# Side-chain replacements in a minibinder against a Chloroflexales histidine kinase

The surface that the binder covers on this Chloroflexales histidine kinase is mostly helical, with small contributions from loops. It mixes nonpolar and aromatic side chains with polar and acidic ones. The binder, a minibinder of 88 residues, lays two helices against it.

Target sequence: MSFILIVDDNFDNRHIIGQMLSFSGFAVELASDAQTALDIARQRRPSLILMDLSMPGLDGWTATEYVKRDPHLHDVPVVAVSGHVTRNDIERAKRAGCNEFLPKPIDYEHLIKIAQRYTRKN

Starting binder sequence: SREARIRRYKRKIERTEYEKKINLKGMYKFAMKRFAKELGIDPKEIEEKDLTPKQRRQLKKLLRQARDLKNDRIARYKRKLKEEEAKQ

Here is the predicted structure of the unmutated complex.
Amino acid sequence: MSFILIVDDNFDNRHIIGQMLSFSGFAVELASDAQTALDIARQRRPSLILMDLSMPGLDGWTATEYVKRDPHLHDVPVVAVSGHVTRNDIERAKRAGCNEFLPKPIDYEHLIKIAQRYTRKN
Amino acid sequence: SREARIRRYKRKIERTEYEKKINLKGMYKFAMKRFAKELGIDPKEIEEKDLTPKQRRQLKKLLRQARDLKNDRIARYKRKLKEEEAKQ
């Protein structure tokens, strides 16, 4: 029932992240854009969202704000995934409501620790 | 231009080959470290011969899936490059 929603417009990135999480025993769903991710989340509430911030169209910053304003989703943890690791980017992610920041290129041990932290609830 | 498109496809192939190598290396190291923990072996000393048959199948499947992703992309770019080179 519990699943991690992976949002990344890069086909390879989202599938490799999904493969590593699946290998580690997590259920996953993939979304190639923010709107699809929001549609999935509203239909079936994820336990964690990994949100790429630098997507075309509806970006991950704005998508995170929509998640945090939605009465059904506001308490779903959102972890920002970004190649932009400046202090300003981190602060912007926090203002949008992101719980944590996962820099690219993704460290798989860090990814699994994040997944364990946010999905290991009661 | 045709020459610019040829250069672009060559760069895409090289980048994707590099990404394939890096991703496969990272996945292999992660999987082996996890298997070492399961087997009670020092992660610095584990070798593929130490793996159970089930663990070996899991490793092969993980690496094959990731490899196939990149190989499909590379094959598409190589096909497009050949098409551009055939134009005269």

All structures and outcomes here are computed predictions, and none comes from an experiment. Each candidate carries one replacement and is compared with the reference, the best design so far, which at first is the starting binder.

## K70I

Modelling K70I suggests roughly unchanged binding to the target. In the binder's second helix, K70 forms a salt bridge, a pairing of opposite charges, with target D12. Isoleucine gives this up and rests against target I16. Elsewhere, binder N23 gains a hydrogen bond to target Y108, and binder E19 is no longer near the like charge of target D12. The gains and losses may cancel, and the reference keeps K70.

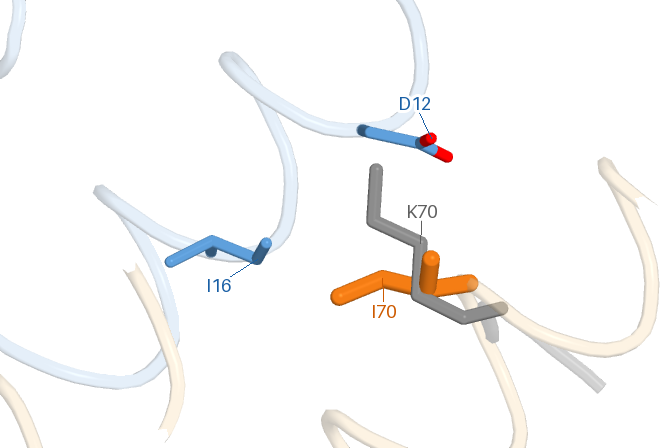
K70I beside target D12 and I16, with the old side chain gray, the new one orange and the target's residues blue. The close-ups each come from a single predicted structure, whose polar contacts are dashed; the text goes by what most predictions agree on, which may be fewer bonds.

## K33H

With K33H introduced, the binder's predicted affinity falls. K33, in the first helix, lies against target E109 and forms a salt bridge with it. The candidate cannot be placed reliably, so its contacts are unknown. Histidine is shorter and mostly uncharged at neutral pH, which probably makes it a poorer partner for glutamate. K33 stays.

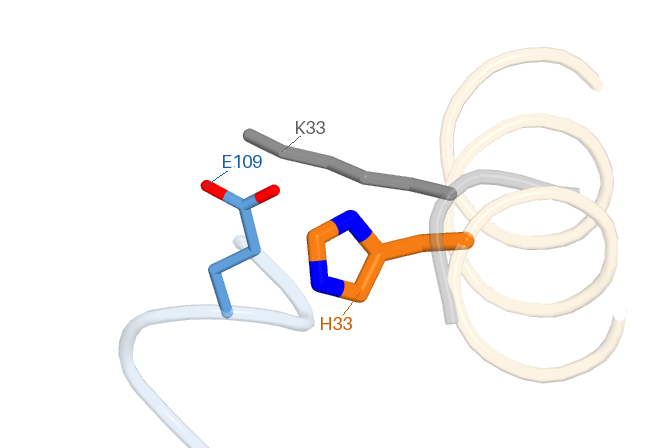
K33H shown with target E109.

## M27G

Modelled in complex with the target, the M27G candidate appears to be a far weaker binder. M27 reaches from the first helix to target I16, M20 and Y108, while the glycine version yields no dependable arrangement. Glycine has no side chain to fill that space and also tends to loosen helices, so either effect could contribute. The reference is unchanged.

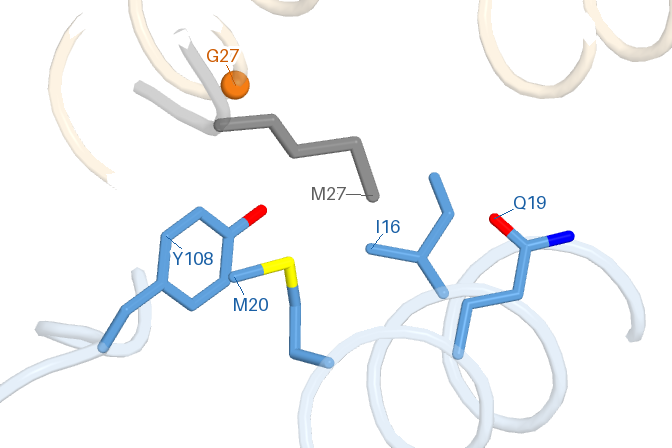
M27G laid onto the reference's pose, with target I16, Q19, M20 and Y108.

## R34T

Of the reference and the R34T candidate, the better predicted binder is the candidate. Arginine, in the first helix, touches target S24 and hydrogen-bonds to it, whereas threonine sits against target F23. Binder N23 also gains a hydrogen bond to target Y108, and binder L69 meets target I16. A compact side chain with a methyl group may suit the aromatic ring better than a long, charged one. R34T is carried forward.

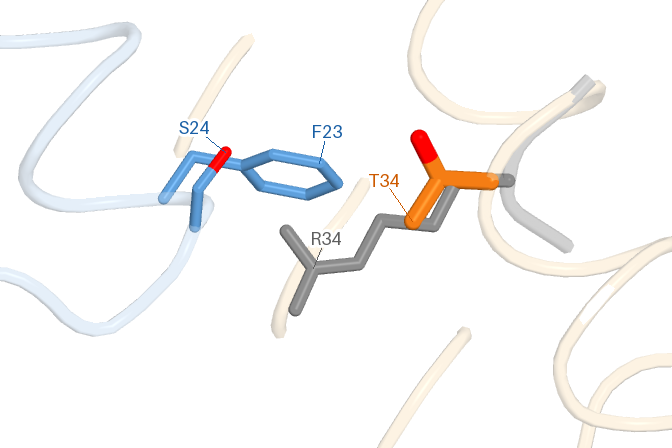
R34T beside target F23 and S24.

## L69F

Modelling L69F suggests poorer binding. Leucine, in the second helix, contacts target F11, H15 and I16. Phenylalanine keeps the first two but exchanges I16 for target Q19, and the hydrogen bond from binder N23 to target Y108 disappears. The larger, rigid ring may shift how the binder sits. L69 is retained.

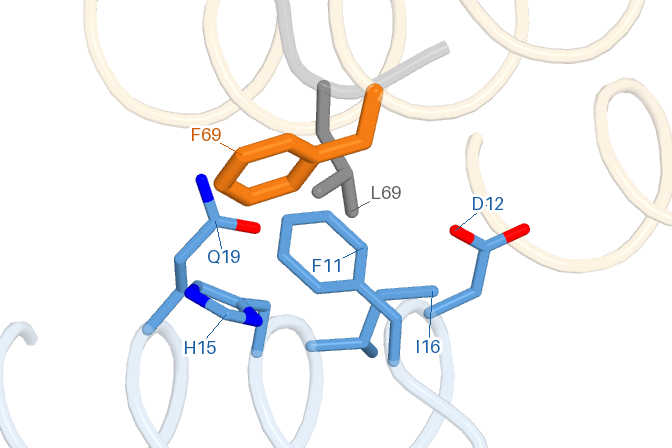
L69F among target F11, D12, H15, I16 and Q19.

## A31L

With A31L introduced, the computed affinity rises. Alanine in the first helix touches only target F23, while leucine reaches target M20 as well, plausibly filling spare nonpolar space.

Other contacts move too. Binder I22 meets target P105, binder A66 meets target I16, and binder L69 trades target H15 for D12, while binder N23 loses its hydrogen bond to target Y108. A31L joins R34T in the reference.

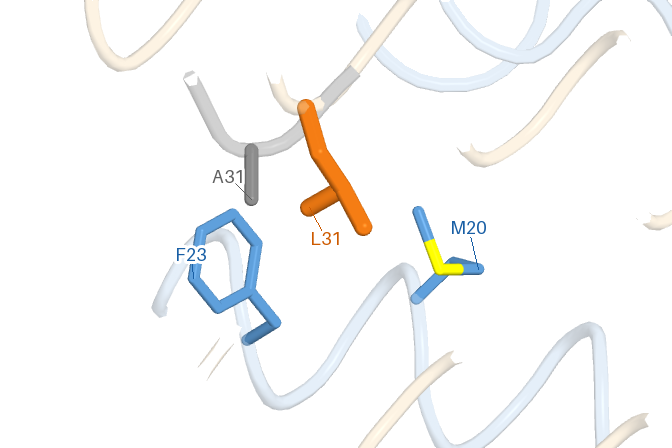
A31L beside target M20 and F23.

## I22A

The I22A candidate, modelled with the target, seems to be a stronger binder. Both side chains touch target P105 from the first helix. With alanine, binder N23 regains its hydrogen bond to target Y108, although binder R73 loses one to target N10. A smaller residue may let the helix settle more comfortably against the proline's loop, and alanine also favors helical structure. The reference becomes I22A+A31L+R34T.

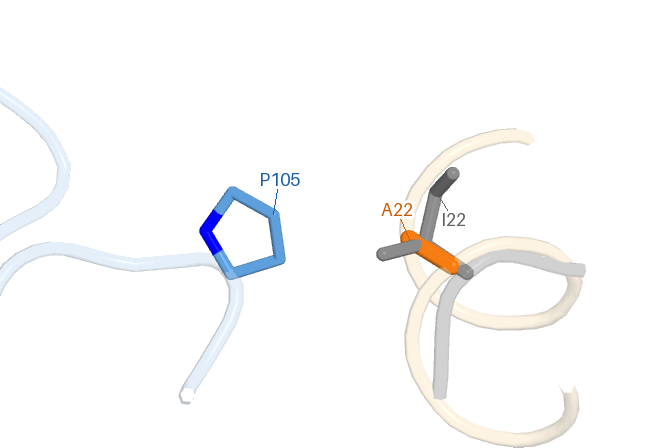
I22A next to target P105.

## L31P

Between the reference and the L31P candidate, the reference is predicted to bind far better. Proline still touches target M20 and F23. Binder M27 and L62 even gain contacts with target I16 and Q19, respectively, though binder K70 loses a hydrogen bond to target N13. The likelier cause lies in the backbone: proline lacks the amide hydrogen that helical bonding needs and may distort the first helix. L31 stays.

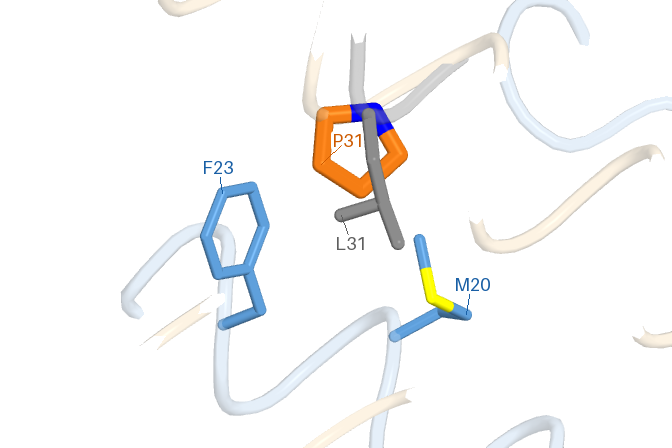
L31P shown with target M20 and F23.

## L31I

Modelling L31I suggests about the same binding. Isoleucine contacts target M20 and F23 just as leucine does, and nothing changes elsewhere. The two are equal in size and differ in branching, so this position seems to accept either shape of medium-sized nonpolar side chain. The reference keeps leucine.

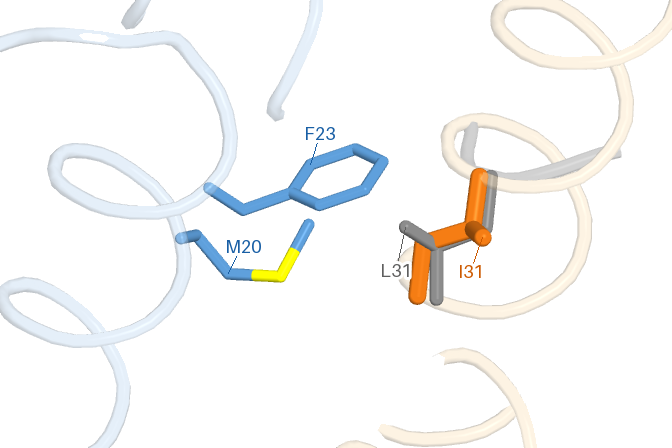
L31I next to target M20 and F23.

## Q65Y

With Q65Y introduced, the expected affinity drops. Glutamine in the second helix lies against target Q19, and tyrosine adds target H15. However, binder K70 loses its contact with target I16, and binder E19 moves away from target D12. Accommodating the ring may disturb neighboring packing by more than the new contact is worth. Q65 remains.

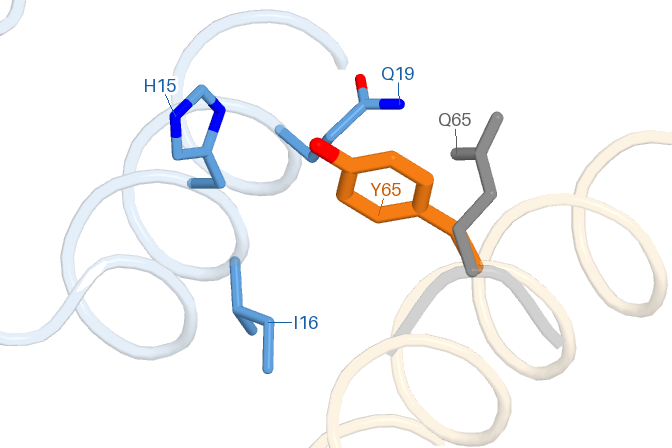
Q65Y beside target H15, I16 and Q19.

## L69K

The L69K candidate, modelled in the complex, looks like a much weaker binder. In the current reference, leucine rests on target F11 and D12. Lysine could in principle pair with the aspartate, but no trustworthy placement of the binder emerges. Putting a flexible, charged chain where leucine covers an aromatic ring is probably costly. The reference stands.

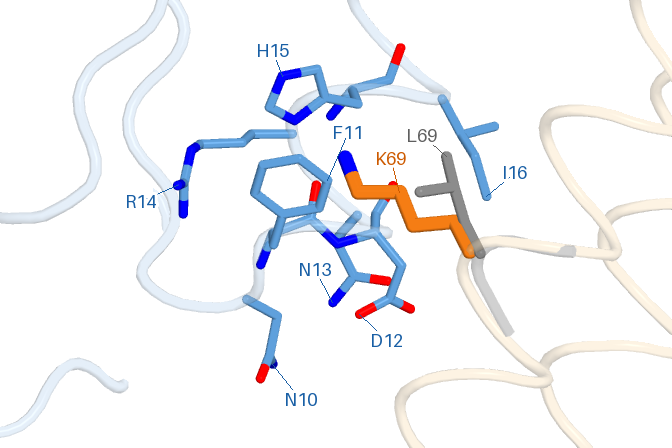
L69K overlaid on the reference's pose, with the target stretch from N10 to I16.

## L69I

Of the reference and the L69I candidate, the better predicted binder by far is the reference. Isoleucine preserves the contacts with target F11 and D12, but binder A22 leaves target P105, and binder K70 loses both target I16 and its hydrogen bond to target N13. Branching closer to the backbone may nudge the second helix out of position. The exchange tolerated at binder position 31 is thus costly here, and L69 stays.

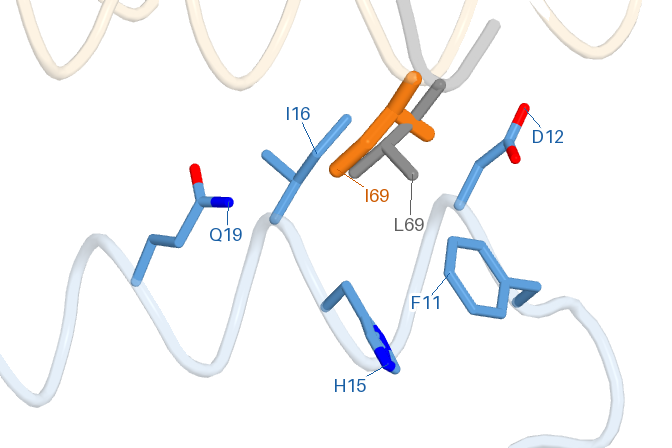
L69I among target F11, D12, H15, I16 and Q19.

## K33L

Modelling K33L suggests far poorer binding. Leucine cannot reproduce lysine's salt bridge with target E109, and the candidate's position on the target is uncertain. Together with the histidine result, this points to a need for positive charge at this spot on the first helix. K33 is kept.

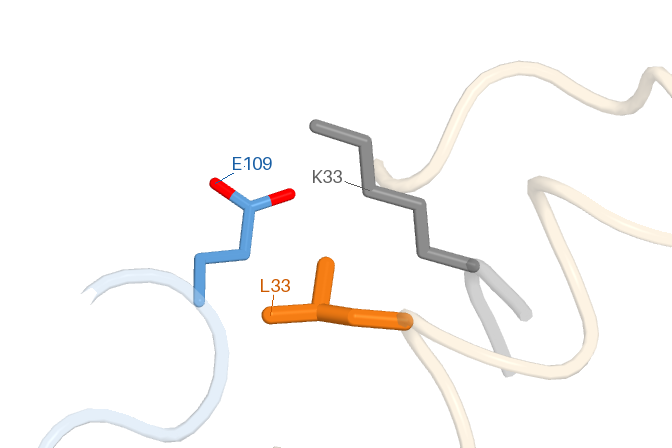
K33L next to target E109.

## K70F

With K70F introduced, the predicted affinity falls sharply. In this reference, lysine touches target D12 and I16, forms a salt bridge with the aspartate and hydrogen-bonds to target N13. Phenylalanine keeps the packing but neither polar interaction. Binder Q65 also loses target Q19, although binder M27 gains target I16 and binder R73 bonds to target N10.

Lost charge alone is an incomplete explanation, since K70I is tolerated in the starting design. The ring's bulk may matter, or lysine may contribute more in the present reference. K70 remains.

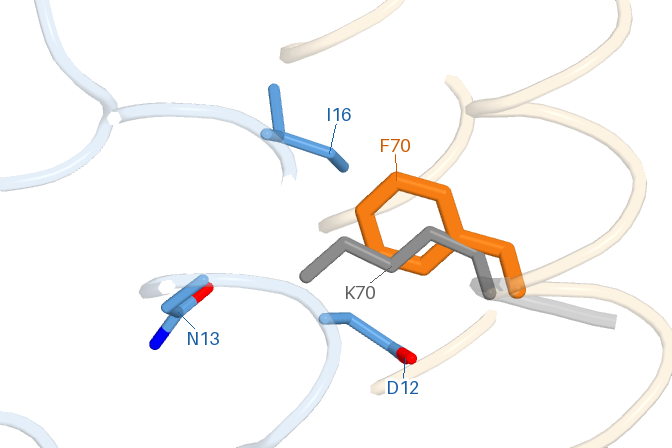
K70F beside target D12, N13 and I16.

## A66F

The A66F candidate, modelled with the target, appears to bind far more weakly. Both alanine and phenylalanine contact target I16 from the second helix. Binder L62 and L69 gain target Q19 and I16, respectively, while binder A22 loses target P105 and binder Q65 loses target Q19. This reshuffling suggests that the ring acts as a wedge in a space suited to a methyl group. A66 stays.

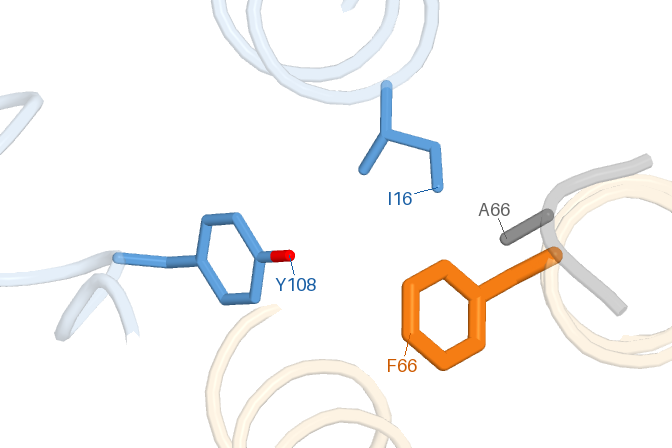
A66F shown with target I16 and Y108.

## E19L

Between the reference and the E19L candidate, the prediction strongly favors the reference. E19, in the binder's first helix, sits near target D12, where the two negative charges should repel. Leucine removes that charge, yet the candidate has no reliable bound arrangement. The contacts do not explain this result. Glutamate might help stabilize the binder itself, which is rich in lysine and arginine. E19 is retained.

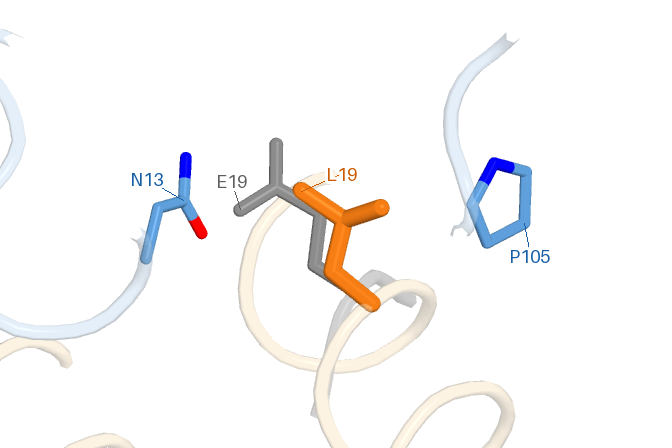
E19L shown with target N13 and P105.

## Q58M

Modelling Q58M suggests much poorer binding. Glutamine in the second helix only grazes target F23, whereas methionine settles against it. The one contact lost is between binder Q65 and target Q19, which hardly accounts for so large a decline. The cause is unclear, and the reference keeps Q58.

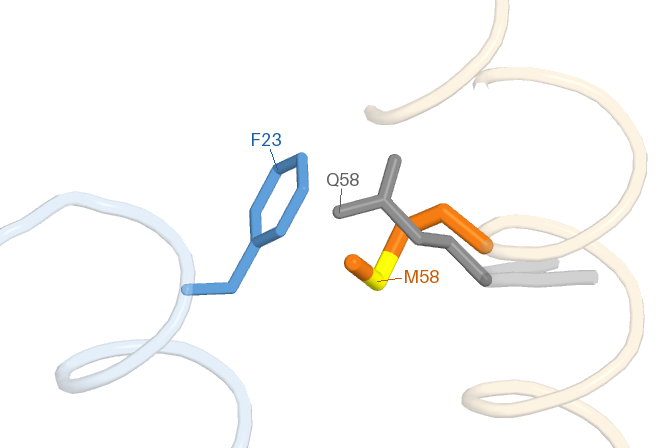
Q58M beside target F23.

## L69Y

With L69Y introduced, the computed affinity drops steeply. Leucine fits against target F11 and D12, but the tyrosine candidate cannot be positioned with confidence. Its ring is probably too bulky, as phenylalanine's seems to be, and its hydroxyl would need a partner if buried. Since lysine and isoleucine also fare poorly, the site appears to select for both leucine's shape and its nonpolar character. L69 stays.

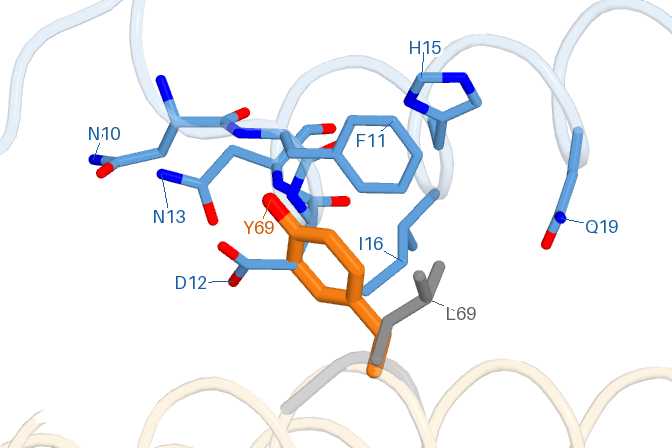
L69Y laid onto the reference's pose, with target residues including F11, D12, H15 and I16.

## The final design: I22A+A31L+R34T

The best design overall is I22A+A31L+R34T. It is predicted to bind far better than the starting binder, and its interface is modelled with confidence.

Final binder sequence: SREARIRRYKRKIERTEYEKKANLKGMYKFLMKTFAKELGIDPKEIEEKDLTPKQRRQLKKLLRQARDLKNDRIARYKRKLKEEEAKQ

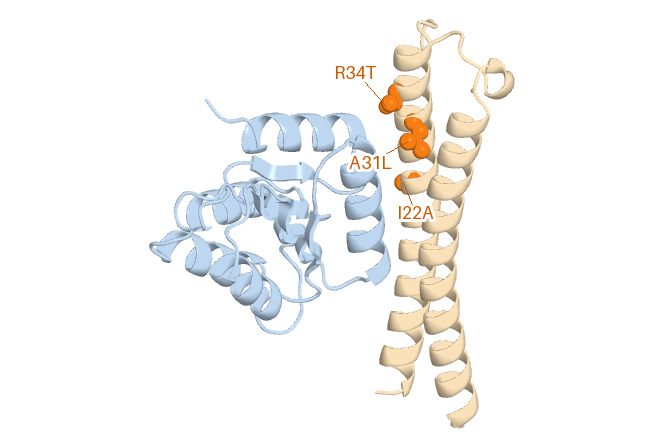
The whole final complex, with the target pale blue, the binder pale orange and the side chains of I22A+A31L+R34T as orange spheres.

## What this target wants from a binder

The predictions favor a nonpolar center, in which binder M27, F30, L31, F35 and L62 together cover target M20, F23, Y108 and I112. Binder position 27 does far better with methionine than glycine, position 31 takes leucine or isoleucine, and position 34 prefers threonine to arginine. The roles of F30, F35 and L62 are inferred from contacts alone.

Around this center, fit appears to count for more than bulk. The models favor alanine at binder positions 22 and 66, facing target P105 and I16, and specifically leucine at position 69, against target F11 and D12.

They also favor positive charge opposite the target's acidic residues, most clearly binder K33 at target E109. Binder K70 and R73 pair with target D12, and binder N23 adds a hydrogen bond to target Y108.

On the binder, the predictions argue against glycine at 27, proline at 31, loss of charge at 33 and the aromatic rings tried at 65, 66, 69 and 70. They also support keeping E19 and Q58, where removing an apparent repulsion or adding a nonpolar contact leaves predicted binding much weaker.